Designing a minibinder against a PemK/MazF family toxin

The target is a type II toxin-antitoxin system PemK/MazF family toxin from a Patescibacteria bacterium.

Target sequence: MQNKNIHSSDIWLVSSDPSVGREYVGVRPAVVIQQEFLPEVGGLYTVMLMGSYKQKRWKHDVLVQTSEVNHLRKPTLVKVQHIQSYDVSRFIRKIGMLEDQWFLLIQEYLRSHFGL

Starting binder sequence: SREEKLSKLSPEERRIVRIVLAVVDNGGDEETLEHISYLPGIQILPDYSVLFRSKKGEIFIFN

Folding the sequences together gives this model.
């Protein structure tokens, strides 16, 4: 798997299936929540998984509206409790970038969640 | 055959199409099927065949 230019606030389509030996059962958007200090090639990137606006919304989830920046085709939830660290190989394709107005809400949740 | 068609694609295109075929073949749920539409050149047809338009403009249909 080639090294990709994965940056904080990027929205990527990811393979969310943890199973080894099963090909890509789960595929969904995810927002990169770690800072720009990226790991070396083949490192792990921390994301919050995203889901359909039709899913049950936990009160701190962020409902992201579509825009020319994020390139989402429908309103999409950031599932703020669904934090994963994924190898570069799980990143399929960049969709867009999450705007600061939504990203700041995610950061505020994380700060509160971790007591920082 | 699928493999014959796949062999005509670039490695990255082949990877993308294999991901989509795996989702479709395993009866991917509604959300996953919606999400794979973000992949370039991919269209899921009503019969769940996969249409792929390559960067060269060639169209492939995978049944």

All structures and binding effects described here come from computation, and none has been measured.

1. Q: With the starting binder as the baseline, what do Y38D and P40H do? A: The pair is predicted to be severely damaging and is dropped. In the baseline, binder Tyr38 on helix 3 rests against target Leu13, Leu72, Arg73 and Ile95 and hydrogen-bonds to the Arg73 backbone, while binder Pro40 lies against target Arg93. The variant cannot be placed reliably, so its contacts are unknown. A small, charged aspartate plausibly suits that largely nonpolar patch poorly, but either substitution could be responsible.

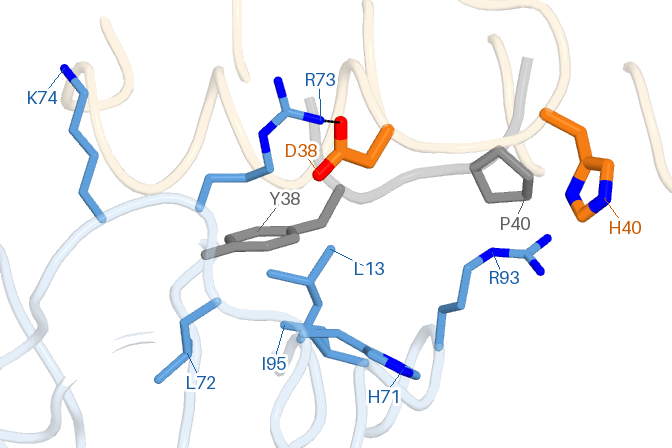
Y38D and P40H near target Leu13, Leu72, Arg73, Arg93 and Ile95, with old side chains gray, new ones orange and target residues blue. In every panel, a dashed line is a polar contact in that particular model; the text goes by what most predictions agree on, which may be fewer bonds.

2. Q: How do T32S and S37N fare in helix 3? A: Predicted binding is stronger, and both join the baseline. Binder Thr32 leans on target Val27, whereas Ser32 hydrogen-bonds to its backbone. Binder Asn37 rests against target Arg73, replacing the hydrogen bonds of Ser37. Elsewhere, binder Ala22 meets target Val25, and binder Ile36 leaves target Val27. The new backbone bond may help, but neither substitution is tested alone.

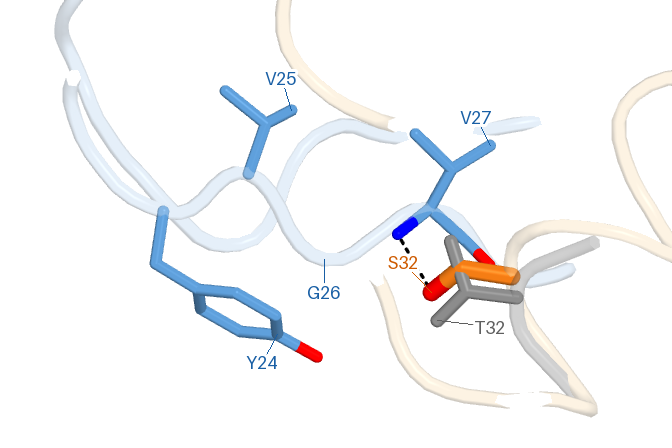
T32S beside target Tyr24, Val25, Gly26 and Val27.

3. Q: What follows from A22R in helix 2? A: It is predicted to be tolerated, with no clear gain, so the baseline stands. Alanine and arginine both touch target Val25, and the longer, charged side chain finds no further steady partner.

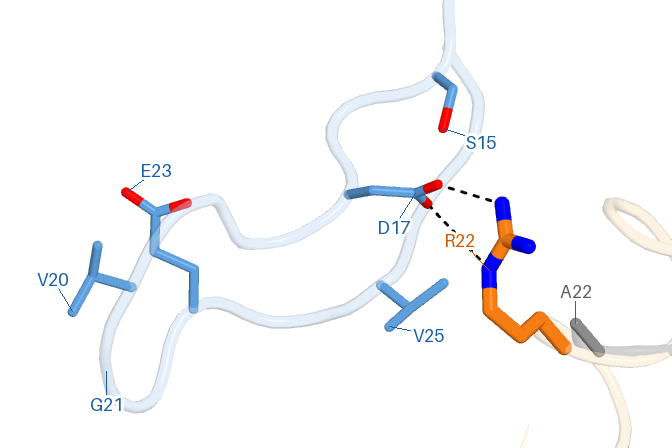
A22R near target Asp17, Glu23 and Val25.

4. Q: What if A22R comes with H35W? A: The modelled interaction gets stronger, and both are carried forward. Binder Arg22 again touches target Val25. On helix 3, binder His35 contacts target Val27, Arg28 and Pro29 and hydrogen-bonds to the Val27 backbone. Trp35 gives up Val27, keeps the other two and reaches target Leu13, Gly51 and Thr76. Since A22R alone changes little, the gain points to tryptophan, probably because its larger ring covers more surface.

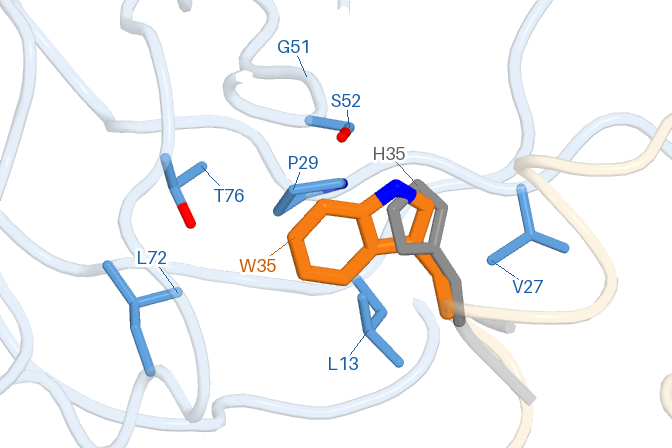
H35W among target Leu13, Val27, Pro29, Gly51 and Thr76.

5. Q: What is the effect of G41E in the loop after helix 3? A: It is predicted to be advantageous and enters the baseline. Binder Gly41 has no steady partner, whereas Glu41 forms a salt bridge with target Arg93. Among other shifts, binder Pro40 loses its contact with that arginine, but the pairing of opposite charges appears to outweigh the loss.

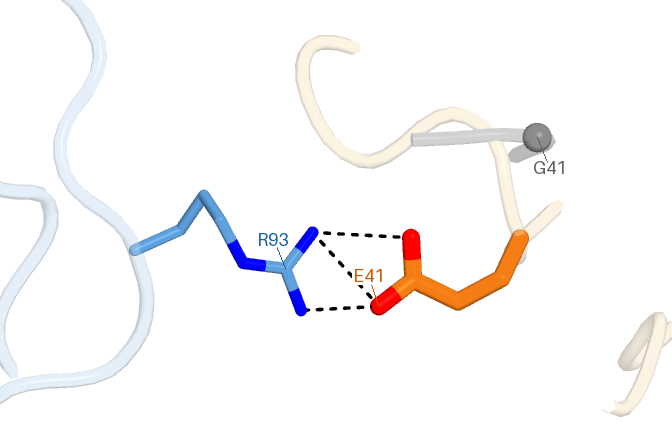
G41E beside target Arg93.

6. Q: How do R15N and P46E compare with the baseline? A: Predicted binding is about the same, and neither is kept. On helix 2, binder Arg15 hydrogen-bonds to the backbones of target Ser89 and Phe91 but sits near the likewise positive target Lys4. Asn15 keeps only the Ser89 bond, so relief from repulsion may offset the lost bond. Binder loop position 46 makes no steady contact in either form.

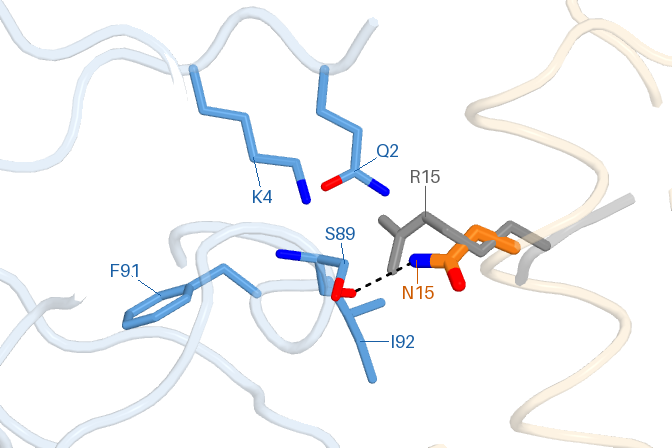
R15N near target Lys4, Ser89 and Phe91.

7. Q: What happens with I19V and Y38F? A: The pair is computed to be unfavorable and is set aside. On helix 2, binder Ile19 touches target Ser15 and Ile92, but the shorter valine reaches only Ser15. Binder Phe38 still lies against target Arg73 and Ile95, yet lacks tyrosine's hydroxyl and loses the hydrogen bond to the Arg73 backbone. Either loss could explain the result.

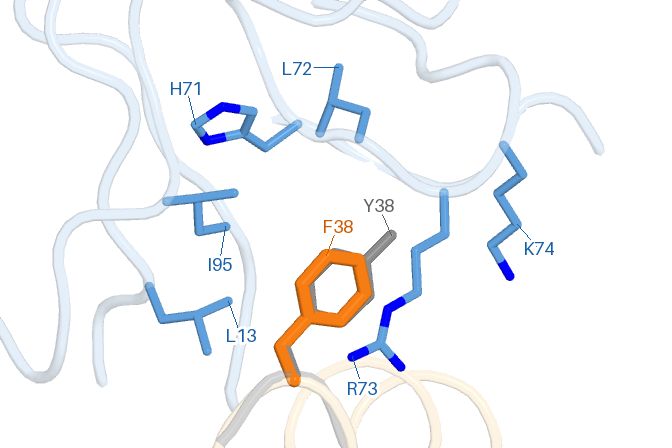
Y38F near target Leu13, Leu72, Arg73 and Ile95.

8. Q: What do V23A and E31W bring? A: Predicted binding is weaker, so the baseline stays. Trimming binder Val23 on helix 2 removes its contact with target Val25. On helix 3, binder Glu31 forms a salt bridge with target Arg28 and hydrogen bonds with target Gln55 and the Ser52 backbone. Trp31 lies against target Gly51, Ser52 and Gln55 without those bonds. Lost packing and lost polar pairing may both contribute.

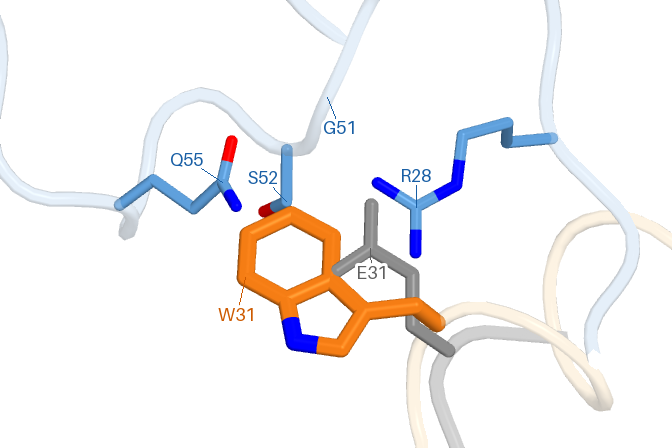
E31W beside target Arg28, Gly51, Ser52 and Gln55.

9. Q: Does G27N change anything? A: The calculation finds it roughly neutral, and it is not adopted. This binder position lies in the loop between helices 2 and 3, where neither glycine nor asparagine steadily touches the target.

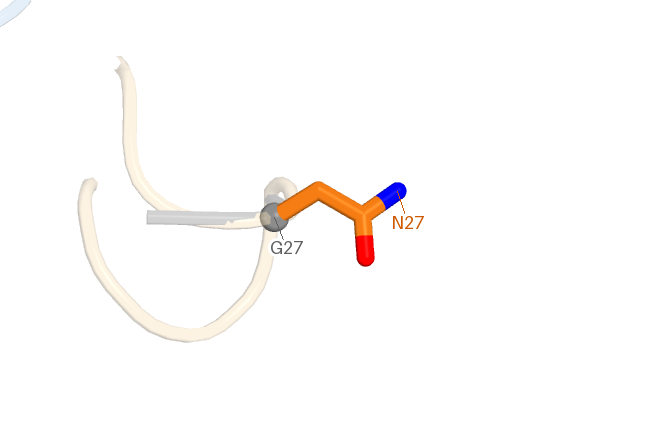
G27N, with no target residue close enough to draw.

10. Q: What does P46E do alone? A: The modelled interaction is essentially unchanged, and the baseline keeps proline. Neither residue holds a target contact from this loop, so the added charge apparently has nothing to pair with.

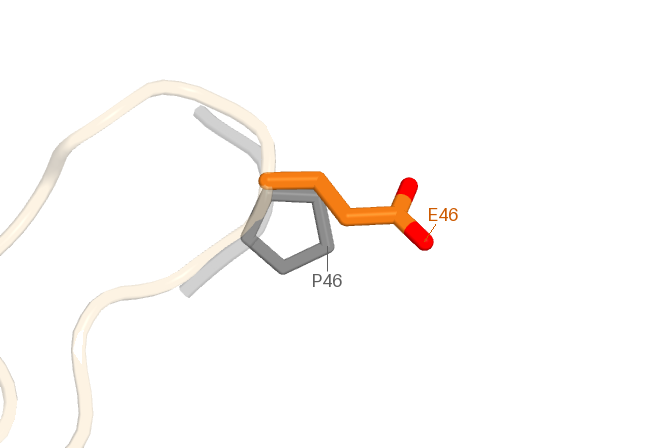
P46E, with no target residue within drawing range.

11. Q: How does the binder respond to E31L and E34R in helix 3? A: The pair is strongly disfavored by the calculation and is discarded. Binder Leu31 only grazes target Arg28 and Ser52, losing the glutamate's salt bridge and hydrogen bonds. Binder Glu34 brushes target Lys74, whereas Arg34 puts a positive charge near target Lys54 and Lys74. Repulsion probably compounds the lost attraction, though their shares cannot be separated.

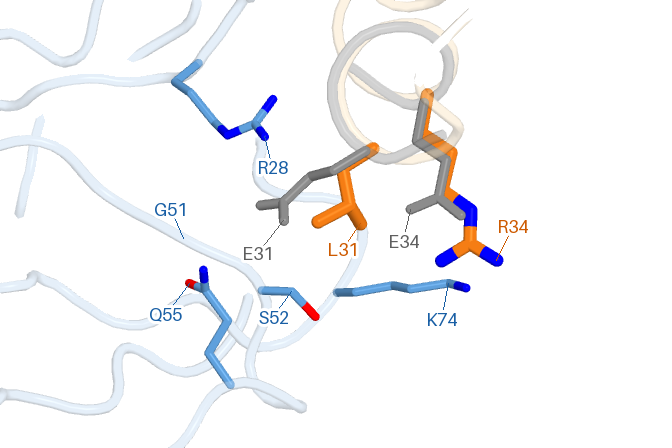
E31L and E34R near target Arg28, Ser52, Gln55 and Lys74.

12. Q: What comes of I19A with E31P? A: Predicted binding is much weaker, and the baseline is retained. Binder Ala19 scarcely reaches target Ser15 and Ile92, and Pro31 keeps none of the glutamate's contacts. Binder Arg15 also loses both bonds to the target backbone, and binder Asp29 loses its salt bridge with target Arg28. Such scattered losses suggest a wider change in fit, which either substitution might cause.

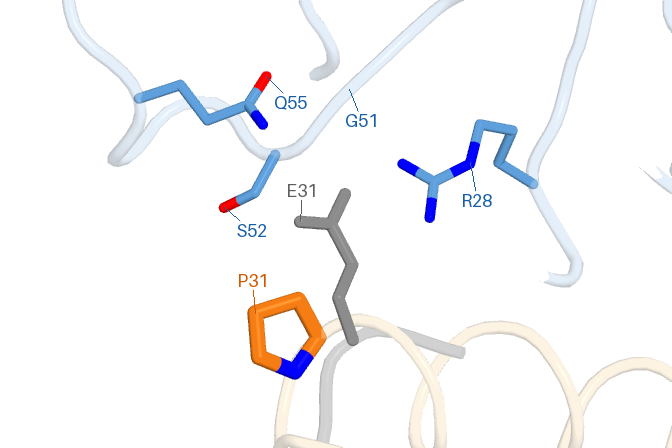
E31P near target Arg28, Gly51, Ser52 and Gln55.

13. Q: How does I16T fare in helix 2? A: It is predicted to be tolerated but offers no clear benefit, so it is left out. Both side chains only skim target Ile92 and Arg93, which suggests a peripheral position. Binder Arg15 loses its bond to the target Phe91 backbone at no evident cost.

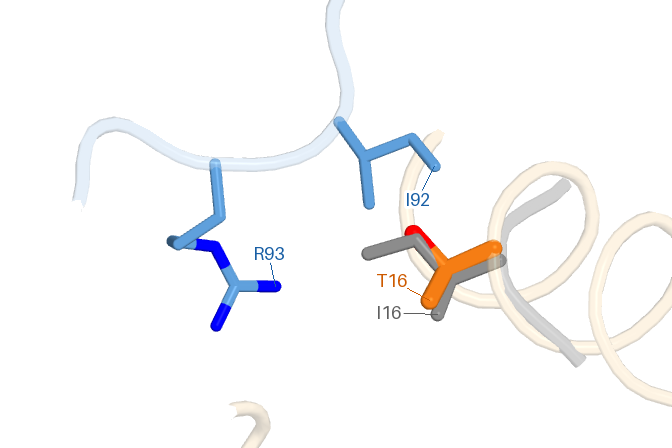
I16T beside target Ile92 and Arg93.

14. Q: What do I19Y and V23M do to the design? A: The modelled interaction gets far weaker, and neither is kept. Binder Tyr19 still touches target Ser15 and Ile92, and binder Met23 still touches target Val25. Binder Arg15 loses its bond to target Phe91, but that loss is tolerated in trial 13. The contacts do not explain so large a drop, and crowding by the bigger side chains is only a possibility.

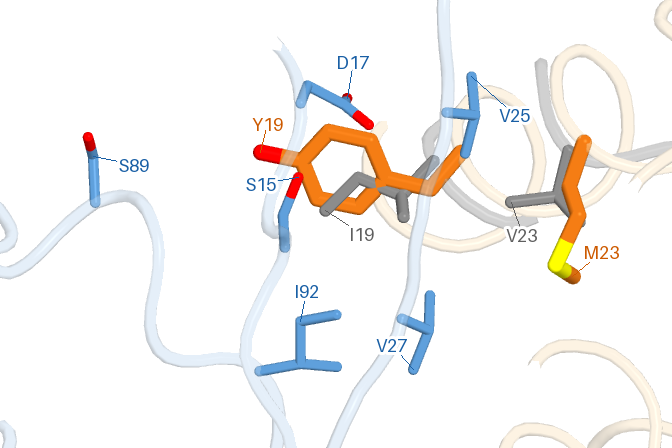
I19Y and V23M near target Ser15, Val25, Val27 and Ile92.

15. Q: What about R15N by itself? A: Predicted binding hardly moves, so arginine stays. As in trial 6, binder Asn15 keeps the backbone bond to target Ser89, loses the one to Phe91 and removes a positive charge near target Lys4. These effects may roughly cancel.

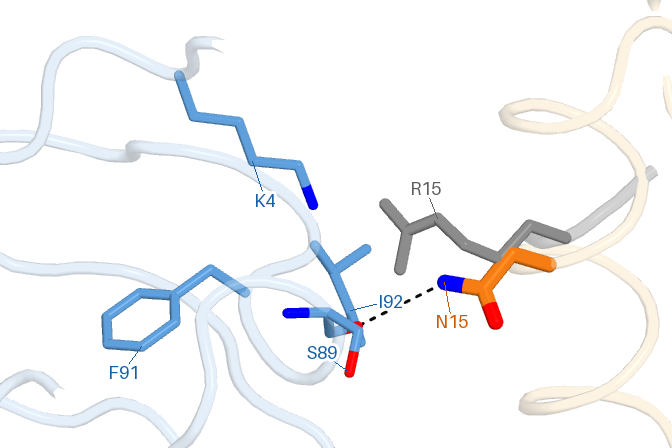
R15N beside target Lys4, Ser89, Phe91 and Ile92.

16. Q: What is the result of N26T at the end of helix 2? A: It is computed to be about neutral and is not carried forward. Binder Asn26 brushes target Arg22, Glu23 and Tyr24, while Thr26 brushes target Val25. A salt bridge appears between binder Arg22 and target Asp17 without a clear overall gain.

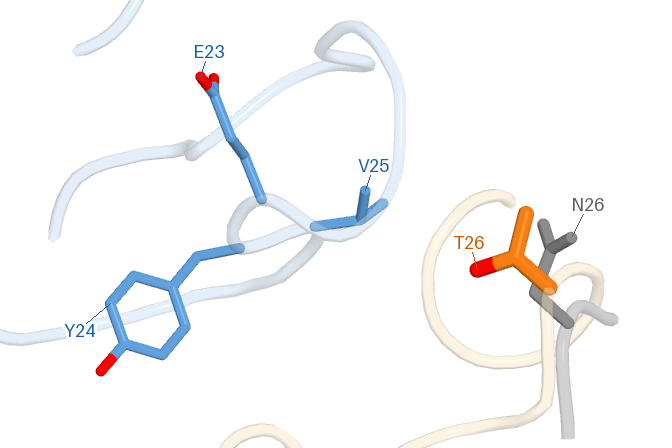
N26T near target Glu23, Tyr24 and Val25.

17. Q: How does W35T compare with the baseline? A: It is predicted to be damaging, and tryptophan remains. Binder Thr35 keeps contact with target Leu13, Arg28 and Pro29 and adds Val27, including a backbone hydrogen bond, but misses target Leu72 and Thr76. Histidine makes that same bond and also trails tryptophan, so broad coverage seems to matter more here.

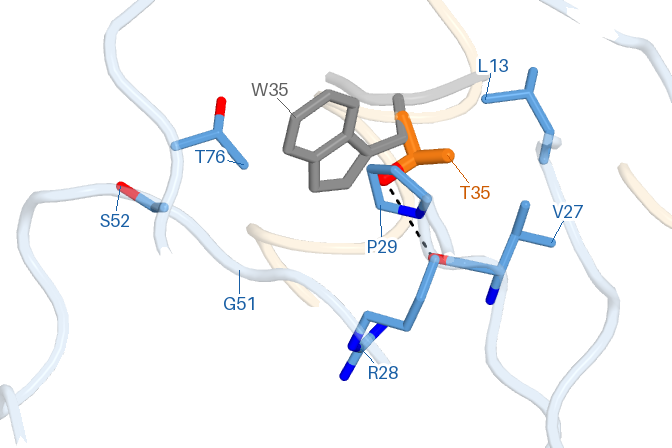
W35T among target Leu13, Val27, Arg28, Pro29 and Thr76.

18. Q: What happens with E41Q? A: The substitution is disfavored by the calculation, and the baseline keeps glutamate. Binder Gln41 is similar in size but uncharged, and the salt bridge with target Arg93 disappears. Contacts gained elsewhere, including binder Pro40 against that arginine, do not compensate. With glycine also trailing glutamate, the negative charge is the likely asset.

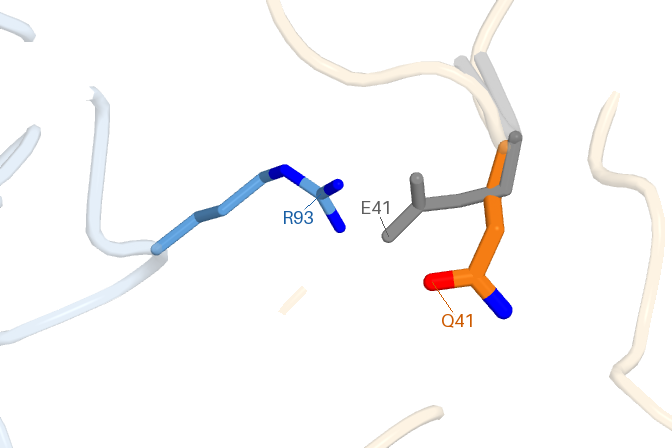
E41Q beside target Arg93.

19. Q: What do S32N and L39E do together? A: They are computed to be highly unfavorable and are rejected. Binder Asn32 keeps the backbone bond to target Val27 but loses serine's close fit against it and the hydrogen bond to target Arg28. In the loop, binder Leu39 touches target Leu13, Ile92 and Arg93, whereas Glu39 loses Ile92 and sets a charge beside nonpolar Leu13. Binder Asp29 also loses its salt bridge with target Arg28, and binder Trp35 leaves target Leu13. Either substitution may drive the decline.

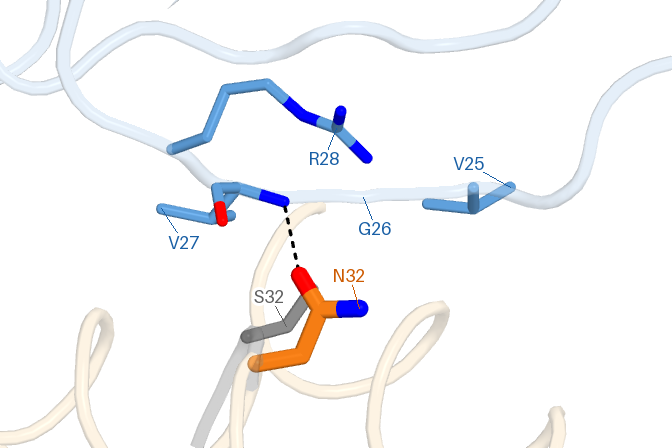
S32N near target Val25, Gly26, Val27 and Arg28.

The best design is the baseline reached in trial 5, carrying A22R, T32S, H35W, S37N and G41E. Its predicted binding is much stronger than that of the starting binder, and its interface is modelled with confidence.

Final binder sequence: SREEKLSKLSPEERRIVRIVLRVVDNGGDEESLEWINYLPEIQILPDYSVLFRSKKGEIFIFN

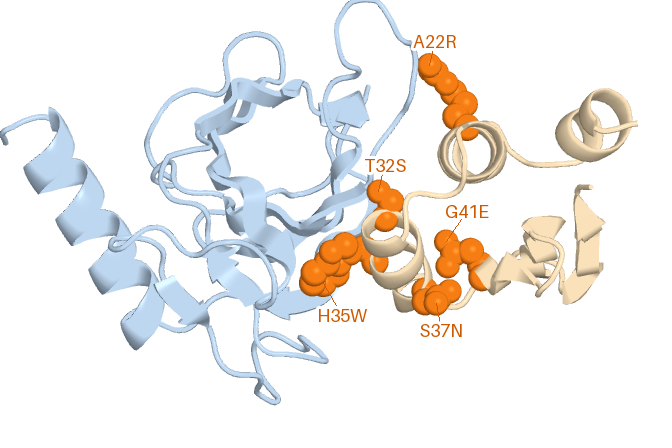
The whole final complex, with the target pale blue, the binder pale orange and side chains that differ from the start as orange spheres.

The predictions favor an interface built on binder helix 3 and the following loop, supported by helix 2. The clearest preferences are a large aromatic at binder position 35, covering target Leu13, Arg28, Pro29, Leu72 and Thr76, and a negative charge at binder position 41, facing target Arg93.

Paired substitutions give less certain guidance. They suggest keeping binder Glu31 for target Arg28, Ser52 and Gln55, a small hydrogen-bonding Ser32 for target Val27 and Arg28, and binder Tyr38 for target Arg73 and Ile95. Medium-sized nonpolar side chains appear to suit binder positions 19 and 39, against target Ile92, and position 23, against target Val25. Binder positions 15, 16, 22, 26, 27 and 46 tolerate the substitutions tried.

The calculations argue against shrinking binder Trp35 or neutralizing Glu41. More tentatively, they disfavor removing the acid at binder position 31, resizing positions 19 and 23, placing acids at 38 or 39, and setting a positive charge at 34 near the target's lysines.